User: The target is a nitrophenyl compound nitroreductase subunit ArsF family protein from Phaeodactylibacter, and the binder is a 67-residue minibinder.
Target sequence: MKYLSNLFAITLLFGFSACNSNAQTNSEANTQKAAVVEVIDFHNTHRCMTCQTIEDKTKAALQEKFPEAIAEGKLVFKTVNVDLEENYDIAADFEAAGTALFVHTRKNATSQKTDLTNFAFMNATSDNGKFETGLIEEVEKALQKL
Starting binder, the first parent sequence: DLEIILKTLIFIYKFLLSLYKYVSIKLKKNGGNKELKKLRKYLFKAMHKVTLYYREYYFIYYQKKQQ

The two are predicted to dock like this:
Amino acid sequence: MKYLSNLFAITLLFGFSACNSNAQTNSEANTQKAAVVEVIDFHNTHRCMTCQTIEDKTKAALQEKFPEAIAEGKLVFKTVNVDLEENYDIAADFEAAGTALFVHTRKNATSQKTDLTNFAFMNATSDNGKFETGLIEEVEKALQKL
Amino acid sequence: DLEIILKTLIFIYKFLLSLYKYVSIKLKKNGGNKELKKLRKYLFKAMHKVTLYYREYYFIYYQKKQQ
Repeated sequence: MKYLSNLFAITLLFGFSACNSNAQTNSEANTQKAAVVEVIDFHNTHRCMTCQTIEDKTKAALQEKFPEAIAEGKLVFKTVNVDLEENYDIAADFEAAGTALFVHTRKNATSQKTDLTNFAFMNATSDNGKFETGLIEEVEKALQKL
Repeated sequence: DLEIILKTLIFIYKFLLSLYKYVSIKLKKNGGNKELKKLRKYLFKAMHKVTLYYREYYFIYYQKKQQ
């Protein structure tokens, strides 16, 4: 009976989908994915020495000070090449047409952007730790708001 | 006056950005328009150049504040 065989297959797919949906519902009850701090390094295709230093020091500082937040998905580091058409929308949203550094807190429907670009350019090439200390402070404040 | 120059560069940048966003909205409706793509590219290049001038003047401004 072709109809009964097809009905049996449809029933199995429905049962599997329902079970998978319940697992996803339990995962969504944990809202950790809906709340995130993004540290975003915007850059052009051609990069100056200071621009590269900003990225390198940012990535290193986040990995050293926030390994648990990164592992939990609460903190994400992103690089965005603003010269690529696929990135025009995010670049425009952050008003970035060159190298920029942001701490971006997203929690459900709310968004807060902290522009660290001037701070980064003035401090990233120093060996006094001022850039890393200031960046870590802003990321700590952003994580506390989750 | 460096502060005036920096404020002027920010104003020019924001104006160019508003035009860039407007052209980007038009392109979502008319994605094959070559003239709009060219204009958006020129607006972006102008914005990028303004960021380079801003970096130079901001560095001088920062150095003077340390005195």
Nobody has measured binding here: the structures and the effects of mutations alike are computed by a structure prediction model. The first variant is H48Q, in the binder's second helix. Does H48Q sacrifice binding strength?

Expert: No, predicted strength improves, so Q48 joins the parent sequence. In the starting model, H48 hydrogen-bonds to the backbone of the target's A97. Q48 instead hydrogen-bonds to the backbone of the target's V82 and to D83, while packing against A97. The pose shifts too: the binder's Y20 gains a hydrogen bond to the target's D89, and R40 a salt bridge with it. In exchange, Y13 loses its hydrogen bond to the A97 backbone and M47 its packing there. A likely reason for the gain is that glutamine's uncharged, polar side chain suits a spot offering both backbone and an acidic side chain.

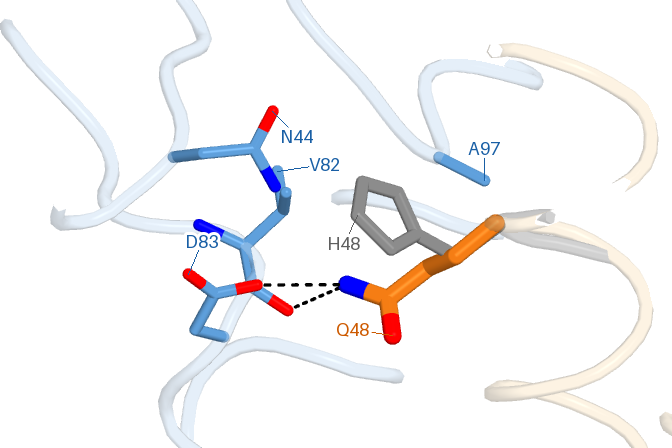
H48Q, with the old side chain in gray, the new one in orange and the target's N44, V82, D83 and A97 in blue; the old binder is laid onto the new pose. These views use one predicted model apiece and draw its polar contacts as dashes; some don't hold up in repeat predictions, and the text doesn't count them.

User: Next is M47V, one position before Q48. Is the M47V variant worth pursuing for binding?

Expert: No, it is predicted to bind far worse, and M47 stays. In the parent sequence, M47 only grazes the target's A97. V47 packs against A97 more firmly, but the binder's Y13, on the first helix, loses its own packing on that residue. Valine is shorter and bulkier near the backbone than methionine, so it may fill this spot in a way that displaces Y13. That trade looks too small to explain the whole drop.

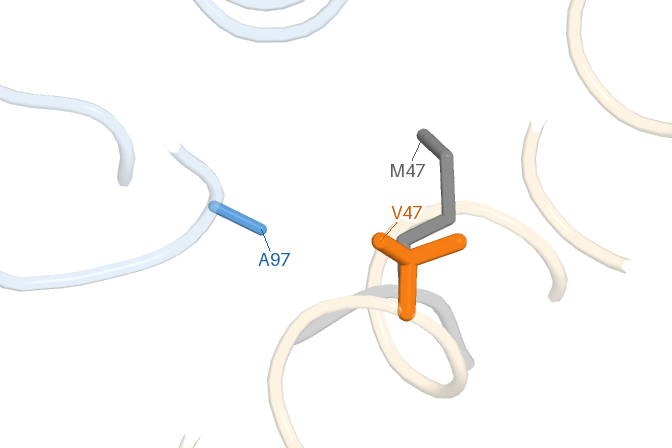
M47V beside the target's A97.

User: Now Y62L, near the end of the second helix. How is the thermodynamic favourability of binding affected by Y62L?

Expert: It goes down by a large margin in the prediction, so the parent sequence keeps Y62. Both side chains pack on the target's M122, so the local contact survives in name. The wider pose shifts, however. Q48 loses its hydrogen bond to the V82 backbone, T51 its packing on A97, and R55 its hydrogen bond to N118. Leucine is smaller than tyrosine and has no aromatic ring, so it probably anchors this end of the helix less well against M122.

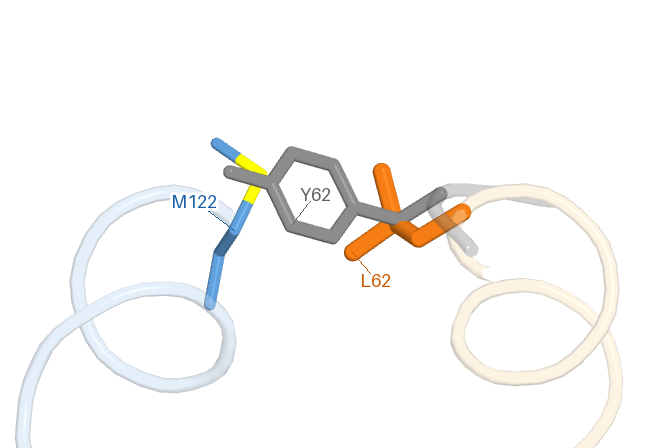
Y62L beside the target's M122, with the old binder laid onto the new pose.

User: Moving to the first helix, take L17P. Does the L17P variant hold on to the target more tightly?

Expert: Seemingly not; its predicted grip loosens, and the parent sequence is unchanged. L17 packs on the target's A92 and E95, whereas P17 keeps only E95. Nearby, Y13 loses its packing on E95 and A97, and R40 loses its salt bridge with D89. There are gains, with Y20 packing on D89 and M47 packing on A92 and A97, but they don't make up the difference. Proline fits poorly in the middle of a helix, which is the likeliest reason for the loss.

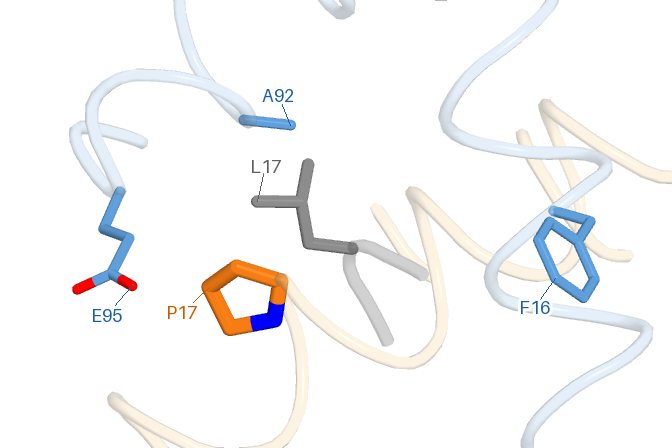
L17P with the target's F16, A92 and E95.

User: Y58F removes a single hydroxyl from the second helix. Can you tell me, please, whether binding to the target gets worse or better with the Y58F variant?

Expert: Most likely neither: the prediction is about level, and the parent sequence keeps Y58. That tyrosine packs on the target's N118. F58 does the same and also reaches M122, with a shift in pose. Y58's hydroxyl makes no hydrogen bond to the target in the parent model, so losing it probably costs little.

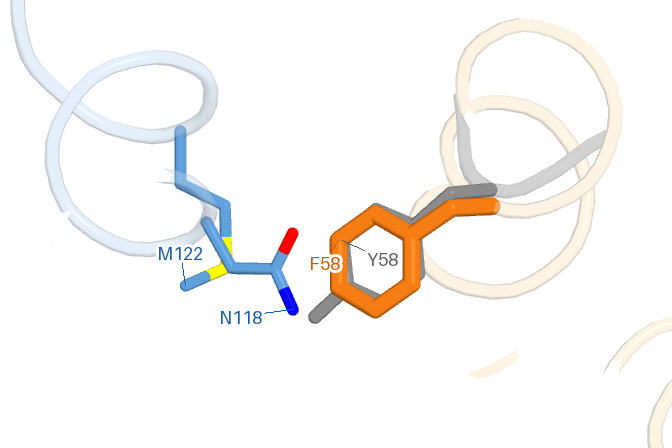
Y58F with the target's N118 and M122.

User: What about K14N, on the first helix? Does K14N sacrifice binding strength?

Expert: Yes, a great deal of strength is sacrificed in the prediction, so K14 remains. The local contacts are thin on both sides of the change. K14 makes no steady contact in the current parent model, though it formed a salt bridge with the target's E95 in the starting design, and N14 merely brushes E95. Elsewhere, Y13 loses its packing on A97, and Q48 its hydrogen bond to the V82 backbone. Asparagine is shorter and uncharged, so the loss of a positive charge near acidic E95 may matter, but the contacts don't fully account for so large a drop.

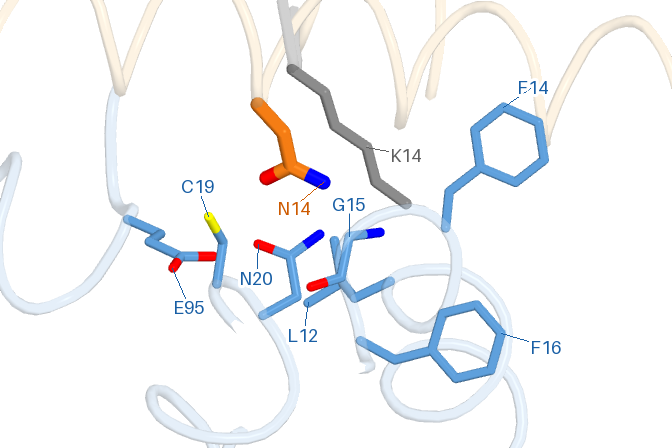
K14N with target residues including F14, N20 and E95.

User: Back to position 17, this time with L17M. Is the L17M variant worth pursuing for binding?

Expert: No, it is predicted to bind far worse, and L17 stays in the parent sequence. M17 still packs on the target's A92 but gives up E95, the reverse of what P17 did. The pose shifts as well, costing Q48's hydrogen bond to the V82 backbone, T51's packing on A97 and R55's hydrogen bond to N118. Methionine is greasy like leucine but longer and more flexible, so shape probably matters here as well as greasiness.

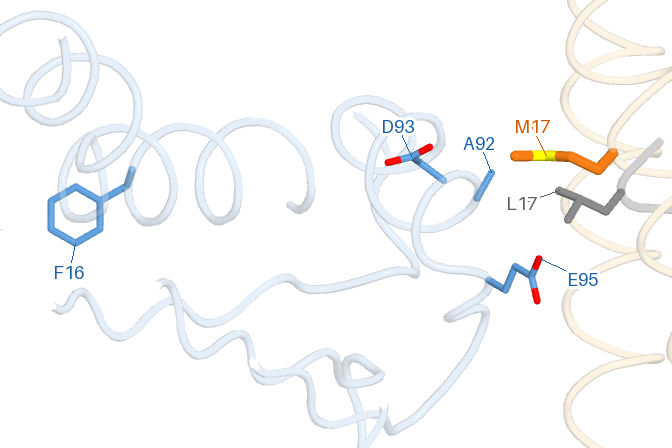
L17M with the target's F16, A92, D93 and E95.

User: The next variant combines three mutations: S24Q on the first helix, with F44W and M47I on the second. How is the thermodynamic favourability of binding affected by S24Q, F44W and M47I together?

Expert: It goes down sharply in the prediction, and none of the three is carried forward. Locally the trio looks attractive. Q24 hydrogen-bonds to the target's D89, W44 spreads over Y88, A91, A92, A96 and A97 and hydrogen-bonds to the V82 backbone, and I47 packs on A97. Yet Y13 loses its packing on A97, while Y20 and R40 both lose their bonds to D89. I47 is branched, like the V47 that also did badly, so it may contribute, but nothing here separates the three mutations.

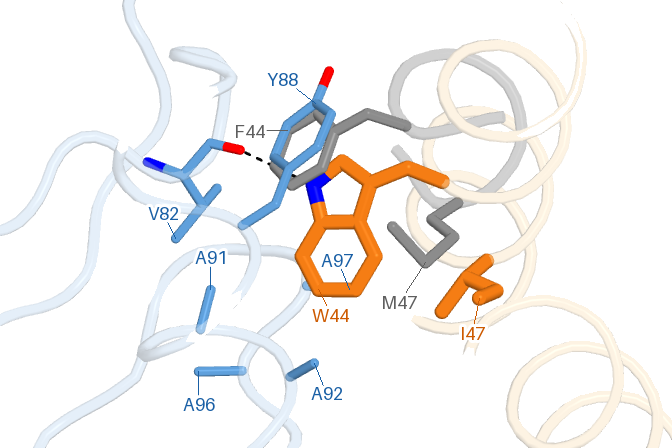
F44W and M47I with target residues including V82, Y88, A91 and A97.

User: R40K swaps one positively charged side chain for another on the second helix. Does the R40K variant hold on to the target more tightly?

Expert: Seemingly not; its predicted grip stays similar, and the parent sequence keeps R40. Both side chains form a salt bridge with the target's D89. R40 also packs on Y88, which K40 does not. Since the outcome barely moves, the shared positive charge is probably the more important feature.

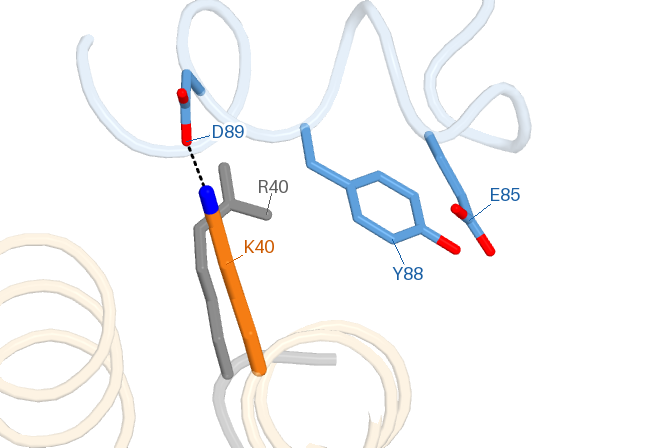
R40K with the target's E85, Y88 and D89.

User: Another set of three, all on the second helix: K41V, Y58F and F59M. Can you tell me, please, whether binding to the target gets worse or better with this variant?

Expert: Better, most likely, and all three mutations enter the parent sequence. K41 only skims the target's E85 and Y88, whereas V41 packs on both. F58 packs on N118 and M122, where Y58 reached only N118. M59 packs on F121, where F59 had no steady contact. Y58F alone was predicted to be about neutral in the earlier parent, so K41V, F59M or the combination may matter more, though the trio can't be split with certainty. The common thread is probably greasier or better-placed packing.

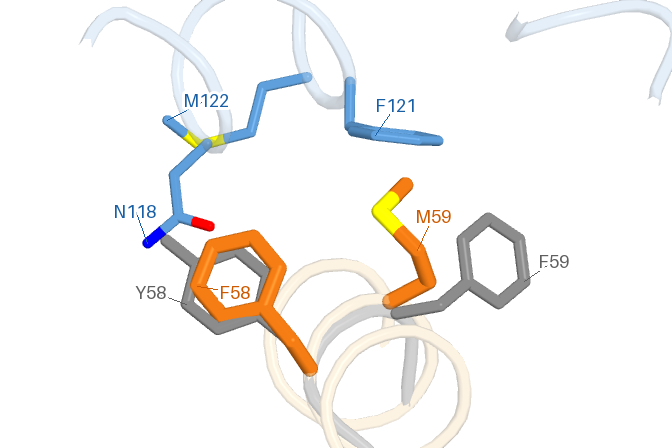
Y58F and F59M with the target's N118, F121 and M122.

User: With V41, F58 and M59 now in the parent sequence, consider Y54G. Does Y54G sacrifice binding strength?

Expert: Yes, some strength is sacrificed in the prediction, and Y54 stays. In the parent model, Y54 lightly touches the target's N118, and G54 touches nothing. M47 gains packing on A97 as the pose shifts, without rescuing the variant. Glycine removes the whole side chain and also makes a helix more flexible, so either effect could be responsible.

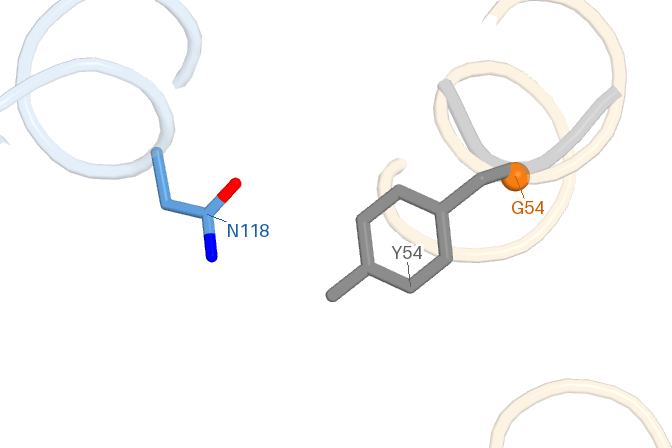
Y54G beside the target's N118.

User: Y54L restores some bulk at that position. Is the Y54L variant worth pursuing for binding?

Expert: No, it is predicted to bind worse, so Y54 stays again. L54 has no steady contact with the target either. M47 again picks up A97, but this time K14 loses its salt bridge with E95. Leucine has bulk and suits a helix, so the shared problem of the two variants may be the loss of tyrosine's polar, aromatic side chain near N118.

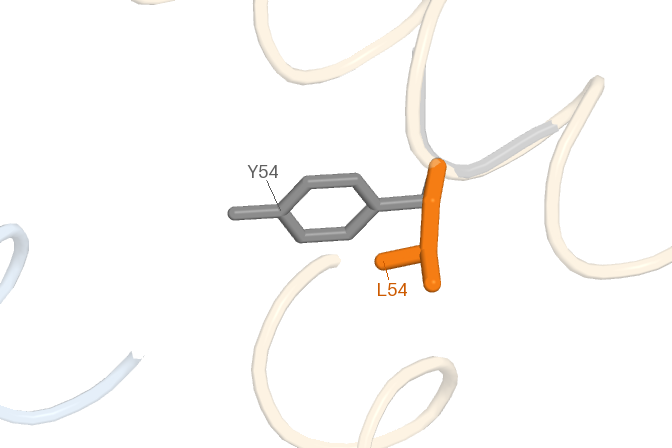
Y54L with the old binder laid onto the new pose; no target residue lies close enough to be drawn.

User: On the first helix, Y13F removes a hydroxyl. How is the thermodynamic favourability of binding affected by Y13F?

Expert: It goes up in the prediction, and F13 becomes part of the parent sequence. Y13 hydrogen-bonds to the backbone of the target's E95 and packs on E95 and A97. F13 loses the hydrogen bond but keeps both packing contacts. On contacts alone this looks like a loss, so they don't explain the gain. One possibility is that phenylalanine, being less polar, pays less to leave water.

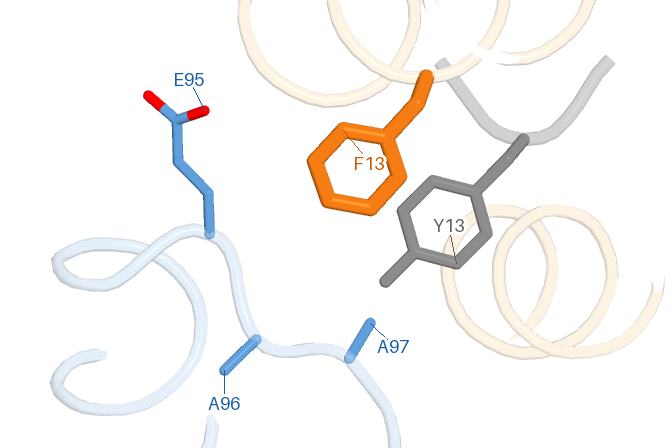
Y13F with the target's E95, A96 and A97.

User: S18K adds a positive charge to the first helix. Does the S18K variant hold on to the target more tightly?

Expert: Seemingly not; its predicted grip stays similar, and S18 is kept. Neither S18 nor K18 has a steady contact with the target, although the pose shifts somewhat. The new charge apparently finds no partner on the target, which fits the flat result.

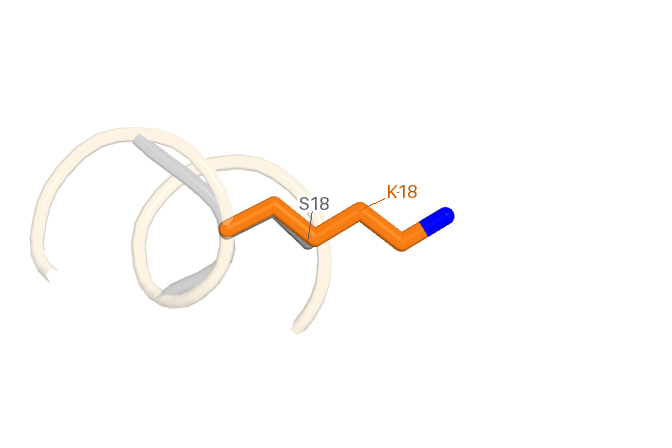
S18K, with no target residue close enough to be drawn.

User: L52S, on the second helix, trades a greasy side chain for a small polar one. Can you tell me, please, whether binding to the target gets worse or better with the L52S variant?

Expert: Most likely neither, so L52 remains in the parent sequence. Position 52 makes no steady contact with the target before or after the mutation. With nothing at the interface to gain or lose directly, a level prediction is unsurprising.

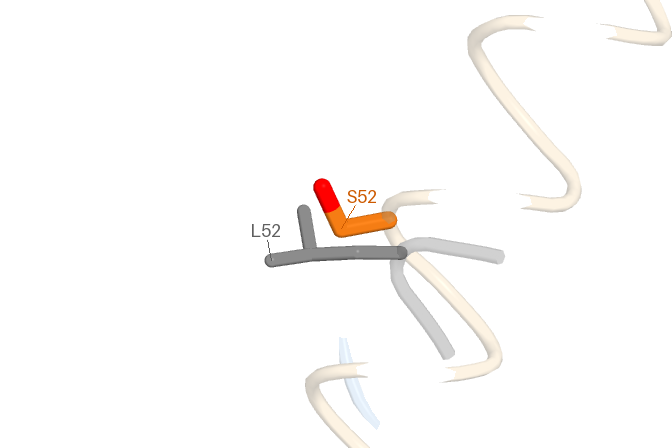
L52S, with no target residue close enough to be drawn.

User: Y20F takes another hydroxyl off the first helix. Does Y20F sacrifice binding strength?

Expert: No, strength is preserved in the prediction, at about the same level, and the parent sequence keeps Y20. Y20 packs on the target's Y88 and A92 and hydrogen-bonds to D89. F20 keeps the packing and loses the hydrogen bond. The aromatic packing probably carries most of this residue's contribution.

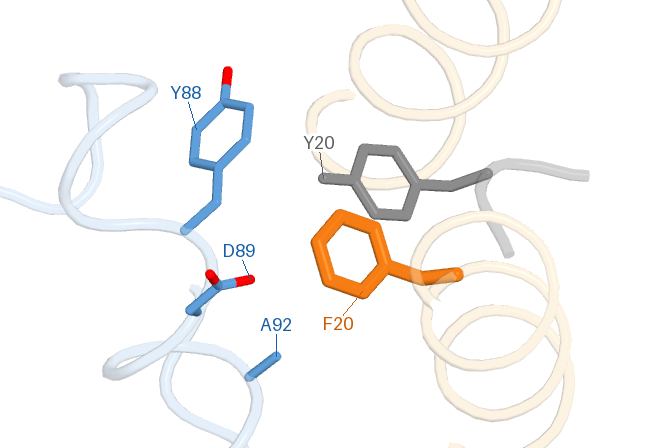
Y20F with the target's Y88, D89 and A92.

User: Which design comes out best overall, and how does it compare with the starting one?

Expert: It is the parent sequence as it now stands, carrying Y13F, K41V, H48Q, Y58F and F59M. It is predicted to bind far better than the starting design, and its modelled interface is confident, though whether it binds in reality is unknown.
Best design: DLEIILKTLIFIFKFLLSLYKYVSIKLKKNGGNKELKKLRVYLFKAMQKVTLYYREYFMIYYQKKQQ

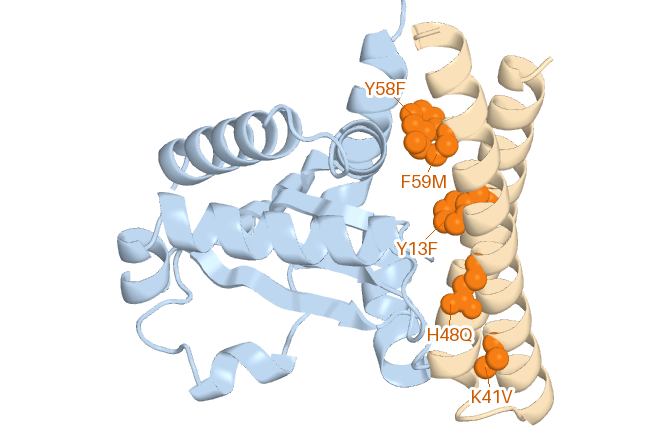
The whole final complex, with the target in pale blue, the binder in pale orange and the side chains that differ from the start shown as orange spheres.

User: So what does this target want from a binder?

Expert: The predictions favor two helices that together cover the target's helix from E85 to A92, the loop around E95 to A97, and the helix from N118 to M122.

On the binder's first helix, position 13 wants an aromatic ring against E95 and A97, with phenylalanine favored over tyrosine. Position 14 is best left as lysine, whose positive charge can pair with E95. Position 17 wants leucine, which covers both A92 and E95; proline and methionine each lose one of them. Position 20 wants an aromatic ring on Y88 and A92, and its hydroxyl seems optional.

On the second helix, position 40 needs a positive charge for D89, and arginine or lysine will do. Q48 suits the V82 backbone and D83 while still packing on A97. V41, F58 and M59 add greasy packing on E85 and Y88, on N118 and M122, and on F121, but their benefit is established only as a set. Tyrosine is favored at 54, near N118, and at 62, against M122.

Avoid V47, and treat I47 with caution, since it was tried only alongside S24Q and F44W. Changes at positions 18 and 52, which don't touch the target, promise little. Above all, don't judge a mutation by its own new contacts: several variants gain a local contact, lose others elsewhere, and are predicted to bind worse overall.